The target was a bacterial BFN domain-containing protein, or possibly one domain of it. Its site was formed by a helical stretch, several strands and the neighboring loops.

Target sequence: MDSAKQQNEPSELVALTVKQVLDDGNTDTRIVVLKNDDASVTLPIWVGSAEGNAIRLAMERVVTPRPMSHDLIRSFADHLGVRIERVVITDVKGSTYYASVAFASKGVHRTLDARPSDAIALALRADCPIYATQDVLNRRTAVHLDAWINKIDTKNIEPQQA

Starting minibinder, 71 residues: MSFKEEIKRLLERTLKLVERSPKNPKVQRAADIAFYLLSLLINQIDDEEEKEKVRRKLREKKEEAERLINQ

A model of the two together, with the target as the first chain:
């Protein structure tokens, strides 16, 4: 999909890689840390534990005994002659990031809306590039980190001792 | 609040998290992660002099947190 033609003036794409998936040991969340080549740009994304695990397994090239959902999606695309070309983190609204999966079939290029966690998991399995728009990178804040620290301060110290 | 000021505030909040429960292993891990993520976000500060000032503050707060953990 050419997002520039449908919304606003095109924002430049910044190539990112998954640096790591952090497990805080305290919550049902994982932190997917994306960076550019020289680490001048970092984009941490908070995802659920299952979503983070799917990304970590793909990073580590783990072959599971049973296909995970993203493995099945990739196999479906392969069998139908669909090439996953790239994923783009396209927008942030409040604390929610949005992503798209760009693919091609029989010379036709299309996009699908996806959660960032699913888009990243597919990109790693398809070995395709991951991008974010410059607009997303300009609008990111430390608000998610702030909220996460607050959750640990108030909830993990006291209520999670059970 | 500017991005730089958000980072400085979160450095202080991370230290206060440790101050309240310095021997809790879950707090220790969370503080390690927070300081690490903040160190990565500091790289995005454009002004090199300001970036280095914030790095010094991070080191100061991290060292103080380590002292509390080891007391």
């Amino acid at each position: 999909m050419d997002s520039a033609k449908q919304q606003n003036e095109p924002s430049e794409l910044v190539a990112l890689t998954v640096k790591q998936v952090l497990d805080d040991g305290n919550t049902d969340t994982r932190i997917v840390v994306l960076k550019n080549d020289d680490a001048s740009v970092t984009l941490p994304i908070w995802v659920g534990s299952a979503e983070g695990n799917a990304i970590r397994l793909a990073m580590e090239r783990v072959v599971t005994p049973r296909p995970m959902s993203h493995d099945l999606i990739r196999s479906f695309a392969d069998h139908l002659g669909v090439r996953i070309e790239r994923v783009v983190i396209t927008d942030v609204k409040g604390s929610t990031y949005y992503a798209s999966v760009a693919f091609a079939s029989k010379g036709v290029h299309r996009t699908l809306d996806a959660r960032p966690s699913d888009a990243i998991a597919l990109a790693l399995r398809a070995d395709c590039p991951i991008y974010a728009t410059q607009d997303v990178l300009n609008r990111r804040t430390a608000v998610h980190l702030d909220a996460w620290i607050n959750k640990i301060d108030t909830k993990n110290i006291e209520p999670q001792q059970a | 609040m500017s991005f730089k000021e958000e980072i400085k505030r979160l450095l202080e909040r991370t230290l206060k998290l440790v101050e309240r429960s310095p021997k809790n292993p879950k707090v220790q891990r969370a503080a390690d992660i927070a300081f690490y993520l903040l160190s990565l976000l500091i790289n995005q500060i454009d002004d090199e002099e300001e970036k280095e000032k914030v790095r010094r503050k991070l080191r100061e707060k991290k060292e103080e947190a380590e002292r509390l953990i080891n007391q």

Every structure and binding outcome here was computed, and none was measured in an assay. Each design was made from the best one so far, the baseline, and compared with it. Residues belong to the binder unless identified as the target's.

## Design 1

Leu10Ile with Leu38Ile made the predicted interaction stronger than at the start. Position 10, on helix 1, still rested against target Ala142, Leu145 and Asp146, and position 38, on helix 2, still met target Leu145. Isoleucine branches closer to the backbone and may have fitted more snugly, but the unchanged contacts did not explain the gain. Both edits entered the baseline.

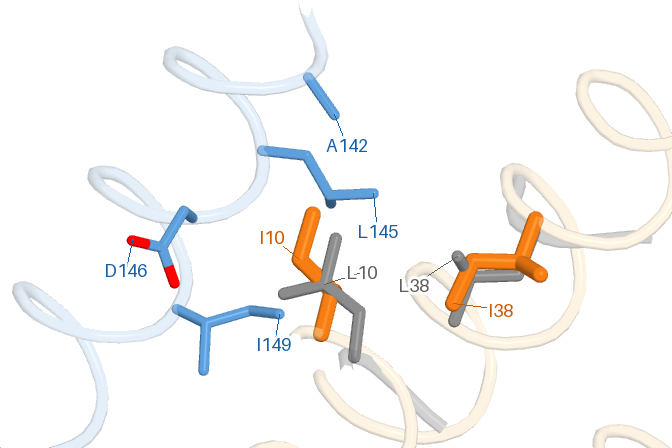
Leu10Ile and Leu38Ile beside target Ala142, Leu145, Asp146 and Ile149, with old side chains gray, new ones orange and target residues blue. Throughout, dashed lines are the polar contacts of just the one model drawn; the text counts only contacts that most of the models share.

## Design 2

With Arg13Ile, Asn24Glu, Leu40Ile and Leu41Met, affinity was estimated to be far below the baseline's. Ile13 still touched target Ile149 but gave up a salt bridge to target Asp146 and a hydrogen bond to target Asn150, plausibly a costly loss. Glu24, in a loop, found no stable partner, Ile40 stayed on target Thr42, and position 41 shifted from target Pro44 to Ala142.

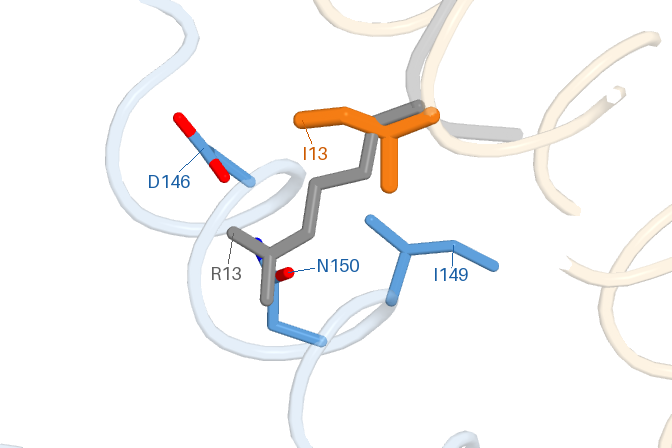
Arg13Ile beside target Asp146, Ile149 and Asn150.

## Design 3

The Arg13Trp, Leu17Lys variant was predicted to bind worse. Tryptophan lay against target Asp146 and Asn150 but had no charge to pair with the aspartate. Lys17 left target Ile152 and Asp153 for Ile149 and Asn150, and its new hydrogen bond to the latter's backbone apparently did not make up the losses.

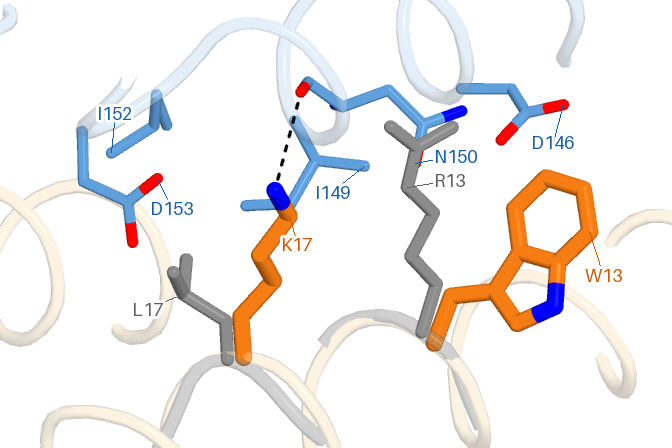
Leu17Lys and Arg13Trp beside target Asp146, Ile149, Asn150, Ile152 and Asp153.

## Design 4

On this prediction, Phe3Tyr, Leu17Lys, Arg20Lys and Ile33Glu would make binding much weaker. The binder could not be placed reliably, so its new contacts were unknown. Ile33 had sat against target Asp24 and Trp148, where a glutamate would risk both burial of its charge and repulsion, though any of the four edits could have contributed.

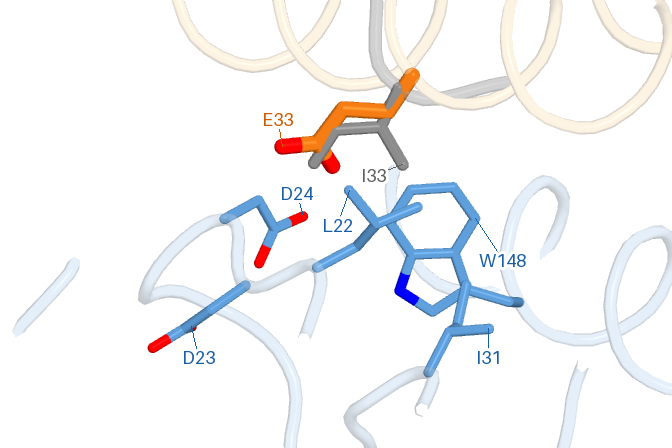
Ile33Glu with target Leu22, Asp23, Asp24, Ile31 and Trp148.

## Design 5

Ile7Leu and Gln44Met were evaluated together and helped predicted binding. Position 7 only grazed target Ala142 before and after. Gln44, late in helix 2, had hydrogen-bonded to target Thr42 and Arg140. Methionine nestled against both and against target Val41, with a backbone hydrogen bond to that arginine, suggesting that a flexible nonpolar chain suited this spot. Elsewhere, Phe3 reached target Arg140, and Glu6 gained hydrogen bonds to target Thr141 and Val143. Both edits were carried forward.

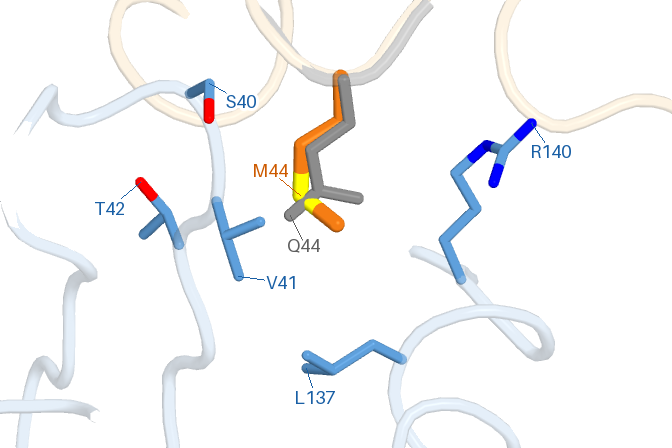
Gln44Met beside target Ser40, Val41, Thr42, Leu137 and Arg140.

## Design 6

With Leu7Tyr, Arg20Lys, Ala30Gly and Met44Tyr, computed affinity came out far behind the baseline. Lys20 kept the salt bridge to target Asp153, and Tyr44 hydrogen-bonded to target Thr42 and Arg140, but Tyr7 had no lasting contact and Phe3 lost its packing. Gly30 lacked the methyl group that had rested on target Trp148 and Ile152, and it may also have loosened helix 2.

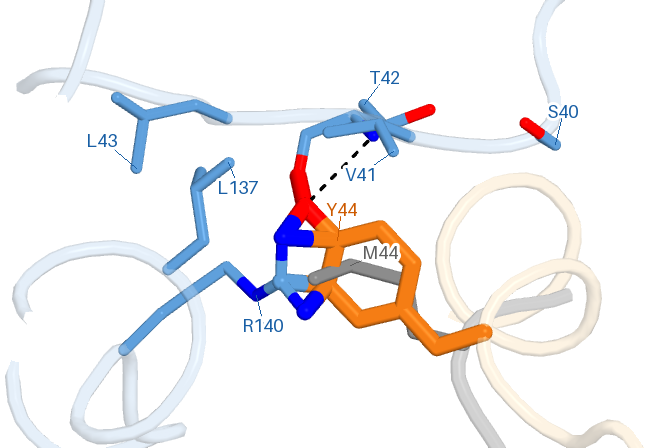
Met44Tyr beside target Val41, Thr42, Leu137 and Arg140.

## Design 7

Leu17Val with Leu37Ser made the modelled interaction far weaker, and no dependable binding arrangement emerged. Leu37 had reached from helix 2 into a hydrophobic cluster of target Leu22, Ile31, Trp46 and Leu145. A small polar serine probably could not fill it, while the shorter Val17 may have fallen short of target Ile152.

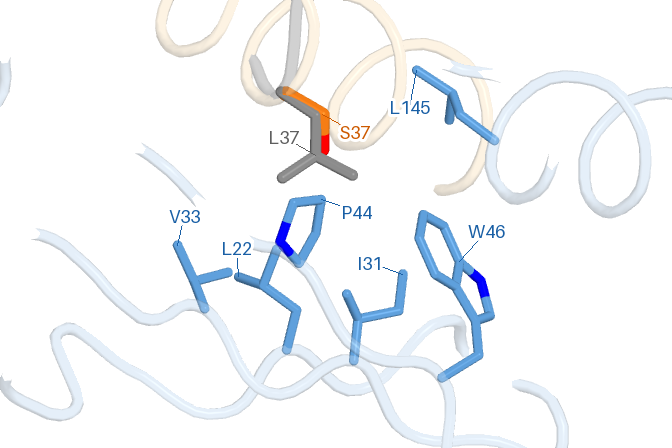
Leu37Ser laid onto the earlier design's pose, with target Leu22, Ile31, Trp46 and Leu145.

## Design 8

The affinity of the Phe3Trp, Leu41Phe variant was estimated to be much lower. Trp3 lost its hold on target Arg140 and Thr141, and position 41 moved from target Thr42 and Pro44 to Thr141. Ile38 also came off target Leu145, so the larger rings may have disturbed how the binder sat.

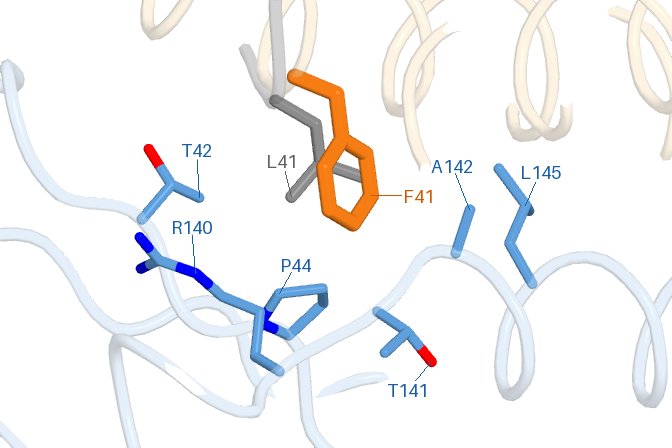
Leu41Phe beside target Thr42, Pro44, Thr141 and Leu145.

## Design 9

The Glu6Met, Ala34Asn variant was expected to bind far worse. Met6 still touched target Ala142 but could not replace glutamate's hydrogen bonds to target Thr141 and the backbone of target Ala142 and Val143. Position 34 traded target Ile149 for Trp148, bringing a polar amide against a largely nonpolar surface. Either edit could have explained the drop.

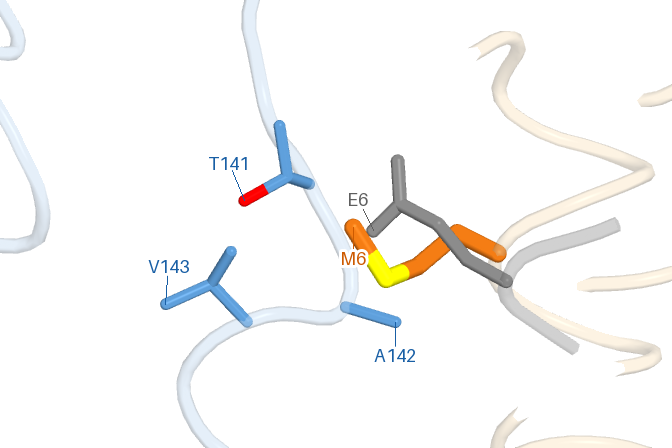
Glu6Met beside target Thr141, Ala142 and Val143.

## Design 10

Phe3Leu with Asp46Lys would, as predicted, leave binding about the same. Leu3 only brushed target Thr141 and Ala142, loop position 46 lost its salt bridge to target Arg140, and Glu6 lost its hydrogen bonds. New packing of Leu37 on target Pro44 and Leu41 on target Thr141 may have compensated, though the contacts did not clearly explain the tie. The baseline stayed as it was.

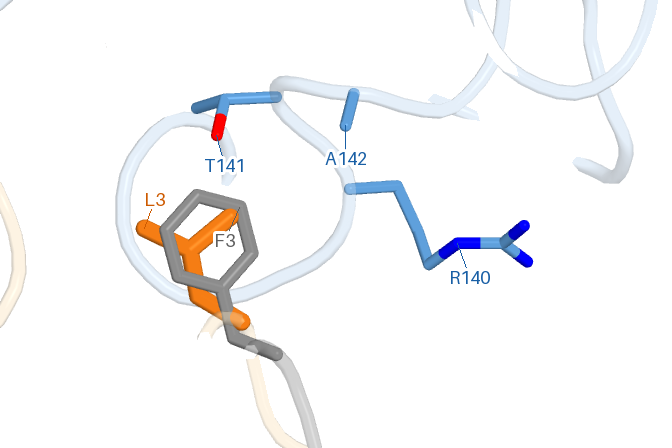
Phe3Leu beside target Arg140, Thr141 and Ala142.

## Design 11

Lys26Leu and Ile33Ser, tested together, badly hurt predicted binding. Lys26 had only skimmed target Gly25 and Asn26, and leucine made no regular contact. Ser33 lost isoleucine's packing against target Asp24 and Trp148, which looked like the greater loss. The salt bridge from Arg13 to target Asp146 disappeared too.

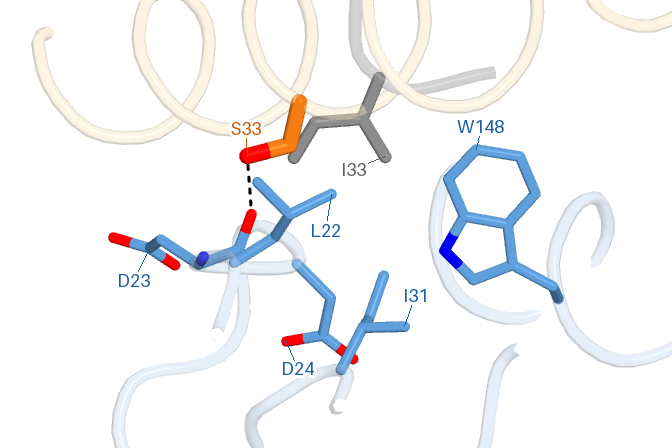
Ile33Ser beside target Leu22, Asp23, Asp24, Ile31 and Trp148.

## Design 12

For Ile38Thr with Met44Ala, modelled affinity came out behind the baseline. Thr38 hardly reached target Leu145, and Ala44 kept only glancing contact with target Ser40 and Arg140. Phe3 and Asp46 also let go of that arginine. Both edits removed nonpolar bulk, which probably left helix 2 less well seated.

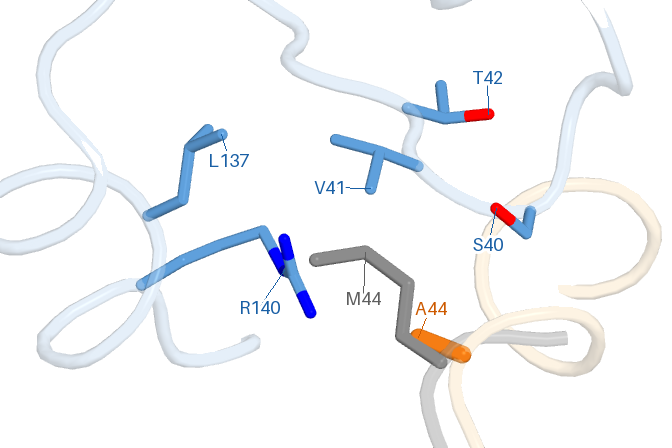
Met44Ala beside target Ser40, Val41, Thr42, Leu137 and Arg140.

## Design 13

Arg13Lys, Ser21Arg, Lys26Gly and Leu40Gly made the predicted interaction stronger. Unlike isoleucine or tryptophan, Lys13 preserved the salt bridge to target Asp146, and it hydrogen-bonded to target Asn150. Arg21 reached from the loop to the backbone of target Asn156, where serine had found no partner, and the backbone of Gly26 bonded to target Asn26. Gly40 gave up most of leucine's packing on target Lys19 and Thr42, while Tyr36 gained target Val33. The added hydrogen bonds may have driven the gain, but no edit was isolated. All four joined the baseline.

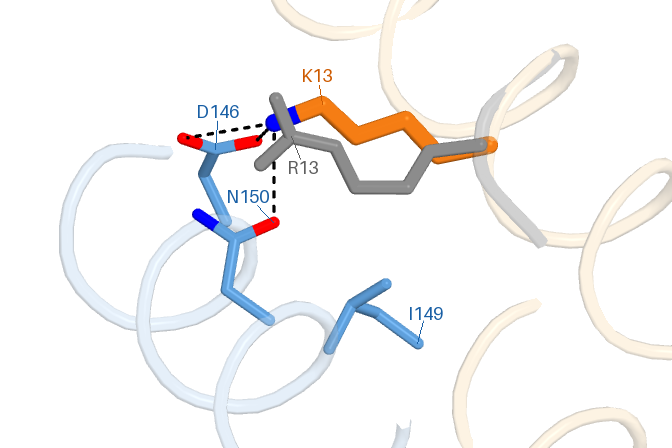
Arg13Lys beside target Asp146, Ile149 and Asn150.

## Design 14

With Phe3Leu and Leu7Ala, estimated affinity was lower than the new baseline's. Position 3 moved from target Arg140 and Thr141 to Asn138, Ala7 lost a faint contact with target Ala142, and Glu6 lost its hydrogen bonds. Since Phe3Leu had been part of a tie in design 10, the difference may have come from its partner edit or the changed baseline.

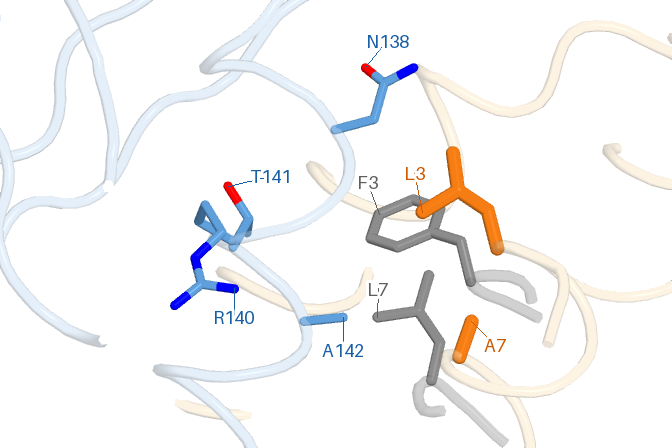
Phe3Leu and Leu7Ala beside target Asn138, Arg140, Thr141 and Ala142.

## Design 15

The Glu6Phe, Leu37Met variant was predicted to bind far worse, and its position on the target was uncertain. Phenylalanine could not supply glutamate's side-chain hydrogen bonds, and methionine may have matched target Ile31, Trp46 and Leu145 less well than branched leucine. The two effects could not be separated.

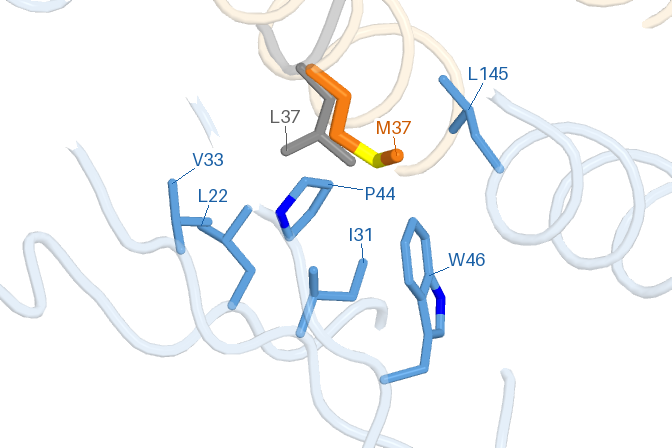
Leu37Met laid onto the earlier design's pose, with target Leu22, Ile31, Trp46 and Leu145.

## Design 16

By this prediction, Arg9Lys, Arg29Ala, Tyr36Ile and Asp46Gln would weaken binding greatly. Positions 9 and 46 lost their salt bridges to target Asp146 and Arg140, respectively, and Ala29 no longer reached target Asp24. Tyr36 had hydrogen-bonded to target Gln20 and covered target Leu22 and Val33, whereas isoleucine scarcely touched those strands. The losses probably added up.

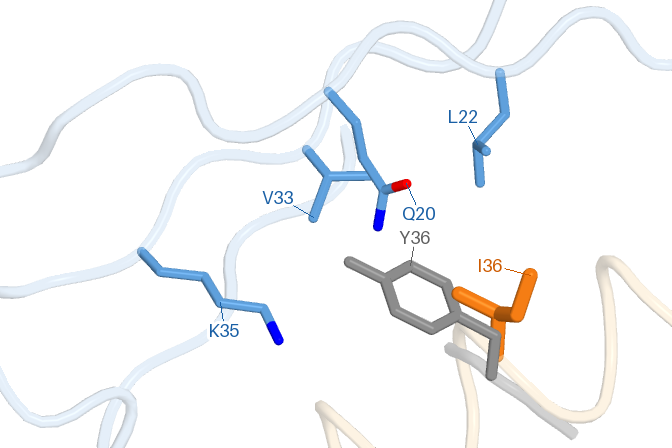
Tyr36Ile beside target Gln20, Leu22, Val33 and Lys35.

## What the predictions favored

Design 13 was the best overall, with a confidently modelled interface and far better predicted binding than the start. It carried Ile7Leu, Leu10Ile, Arg13Lys, Ser21Arg, Lys26Gly, Leu38Ile, Leu40Gly and Gln44Met.

Final sequence: MSFKEELKRILEKTLKLVERRPKNPGVQRAADIAFYLISGLINMIDDEEEKEKVRRKLREKKEEAERLINQ

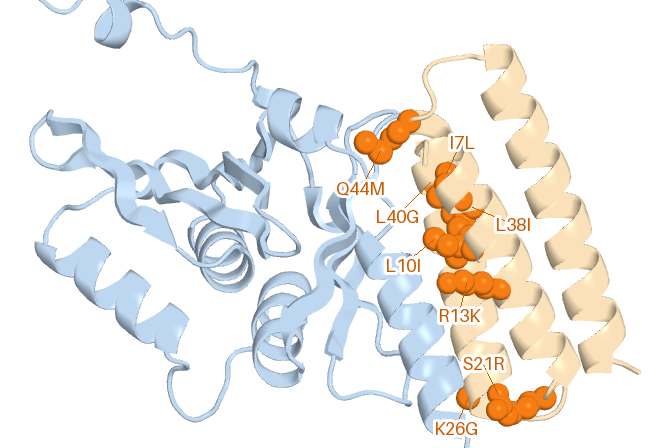
The final complex, with the target pale blue, the binder pale orange and side chains that differ from the start as orange spheres.

Because edits always came in groups, preferences at single positions were inferences. The predictions favored a nonpolar center: Leu37 against target Ile31, Trp46 and Leu145, Ile10 and Ile38 on that same leucine, and Leu17, Ala30 and Ile33 around target Trp148 and Ile152. Beside it, they favored aromatic Tyr36 over the target's strands and long, flexible Met44 by target Val41 and Arg140.

Around that center, they favored positive side chains at 9, 13 and 20 facing target Asp146 and Asp153, a hydrogen-bond acceptor such as Glu6 by target Thr141 to Val143, and hydrogen bonds from Arg21 and the Gly26 backbone. Losing the bulk at 40 or the salt bridge at 46 was tolerated in some combinations. The edits to avoid, on these predictions, were polar residues at 33, 34 or 37, loss of the charge at 13, nonpolar replacements at 6, larger rings at 3 and 41, and trimming of 30, 36, 38 or 44.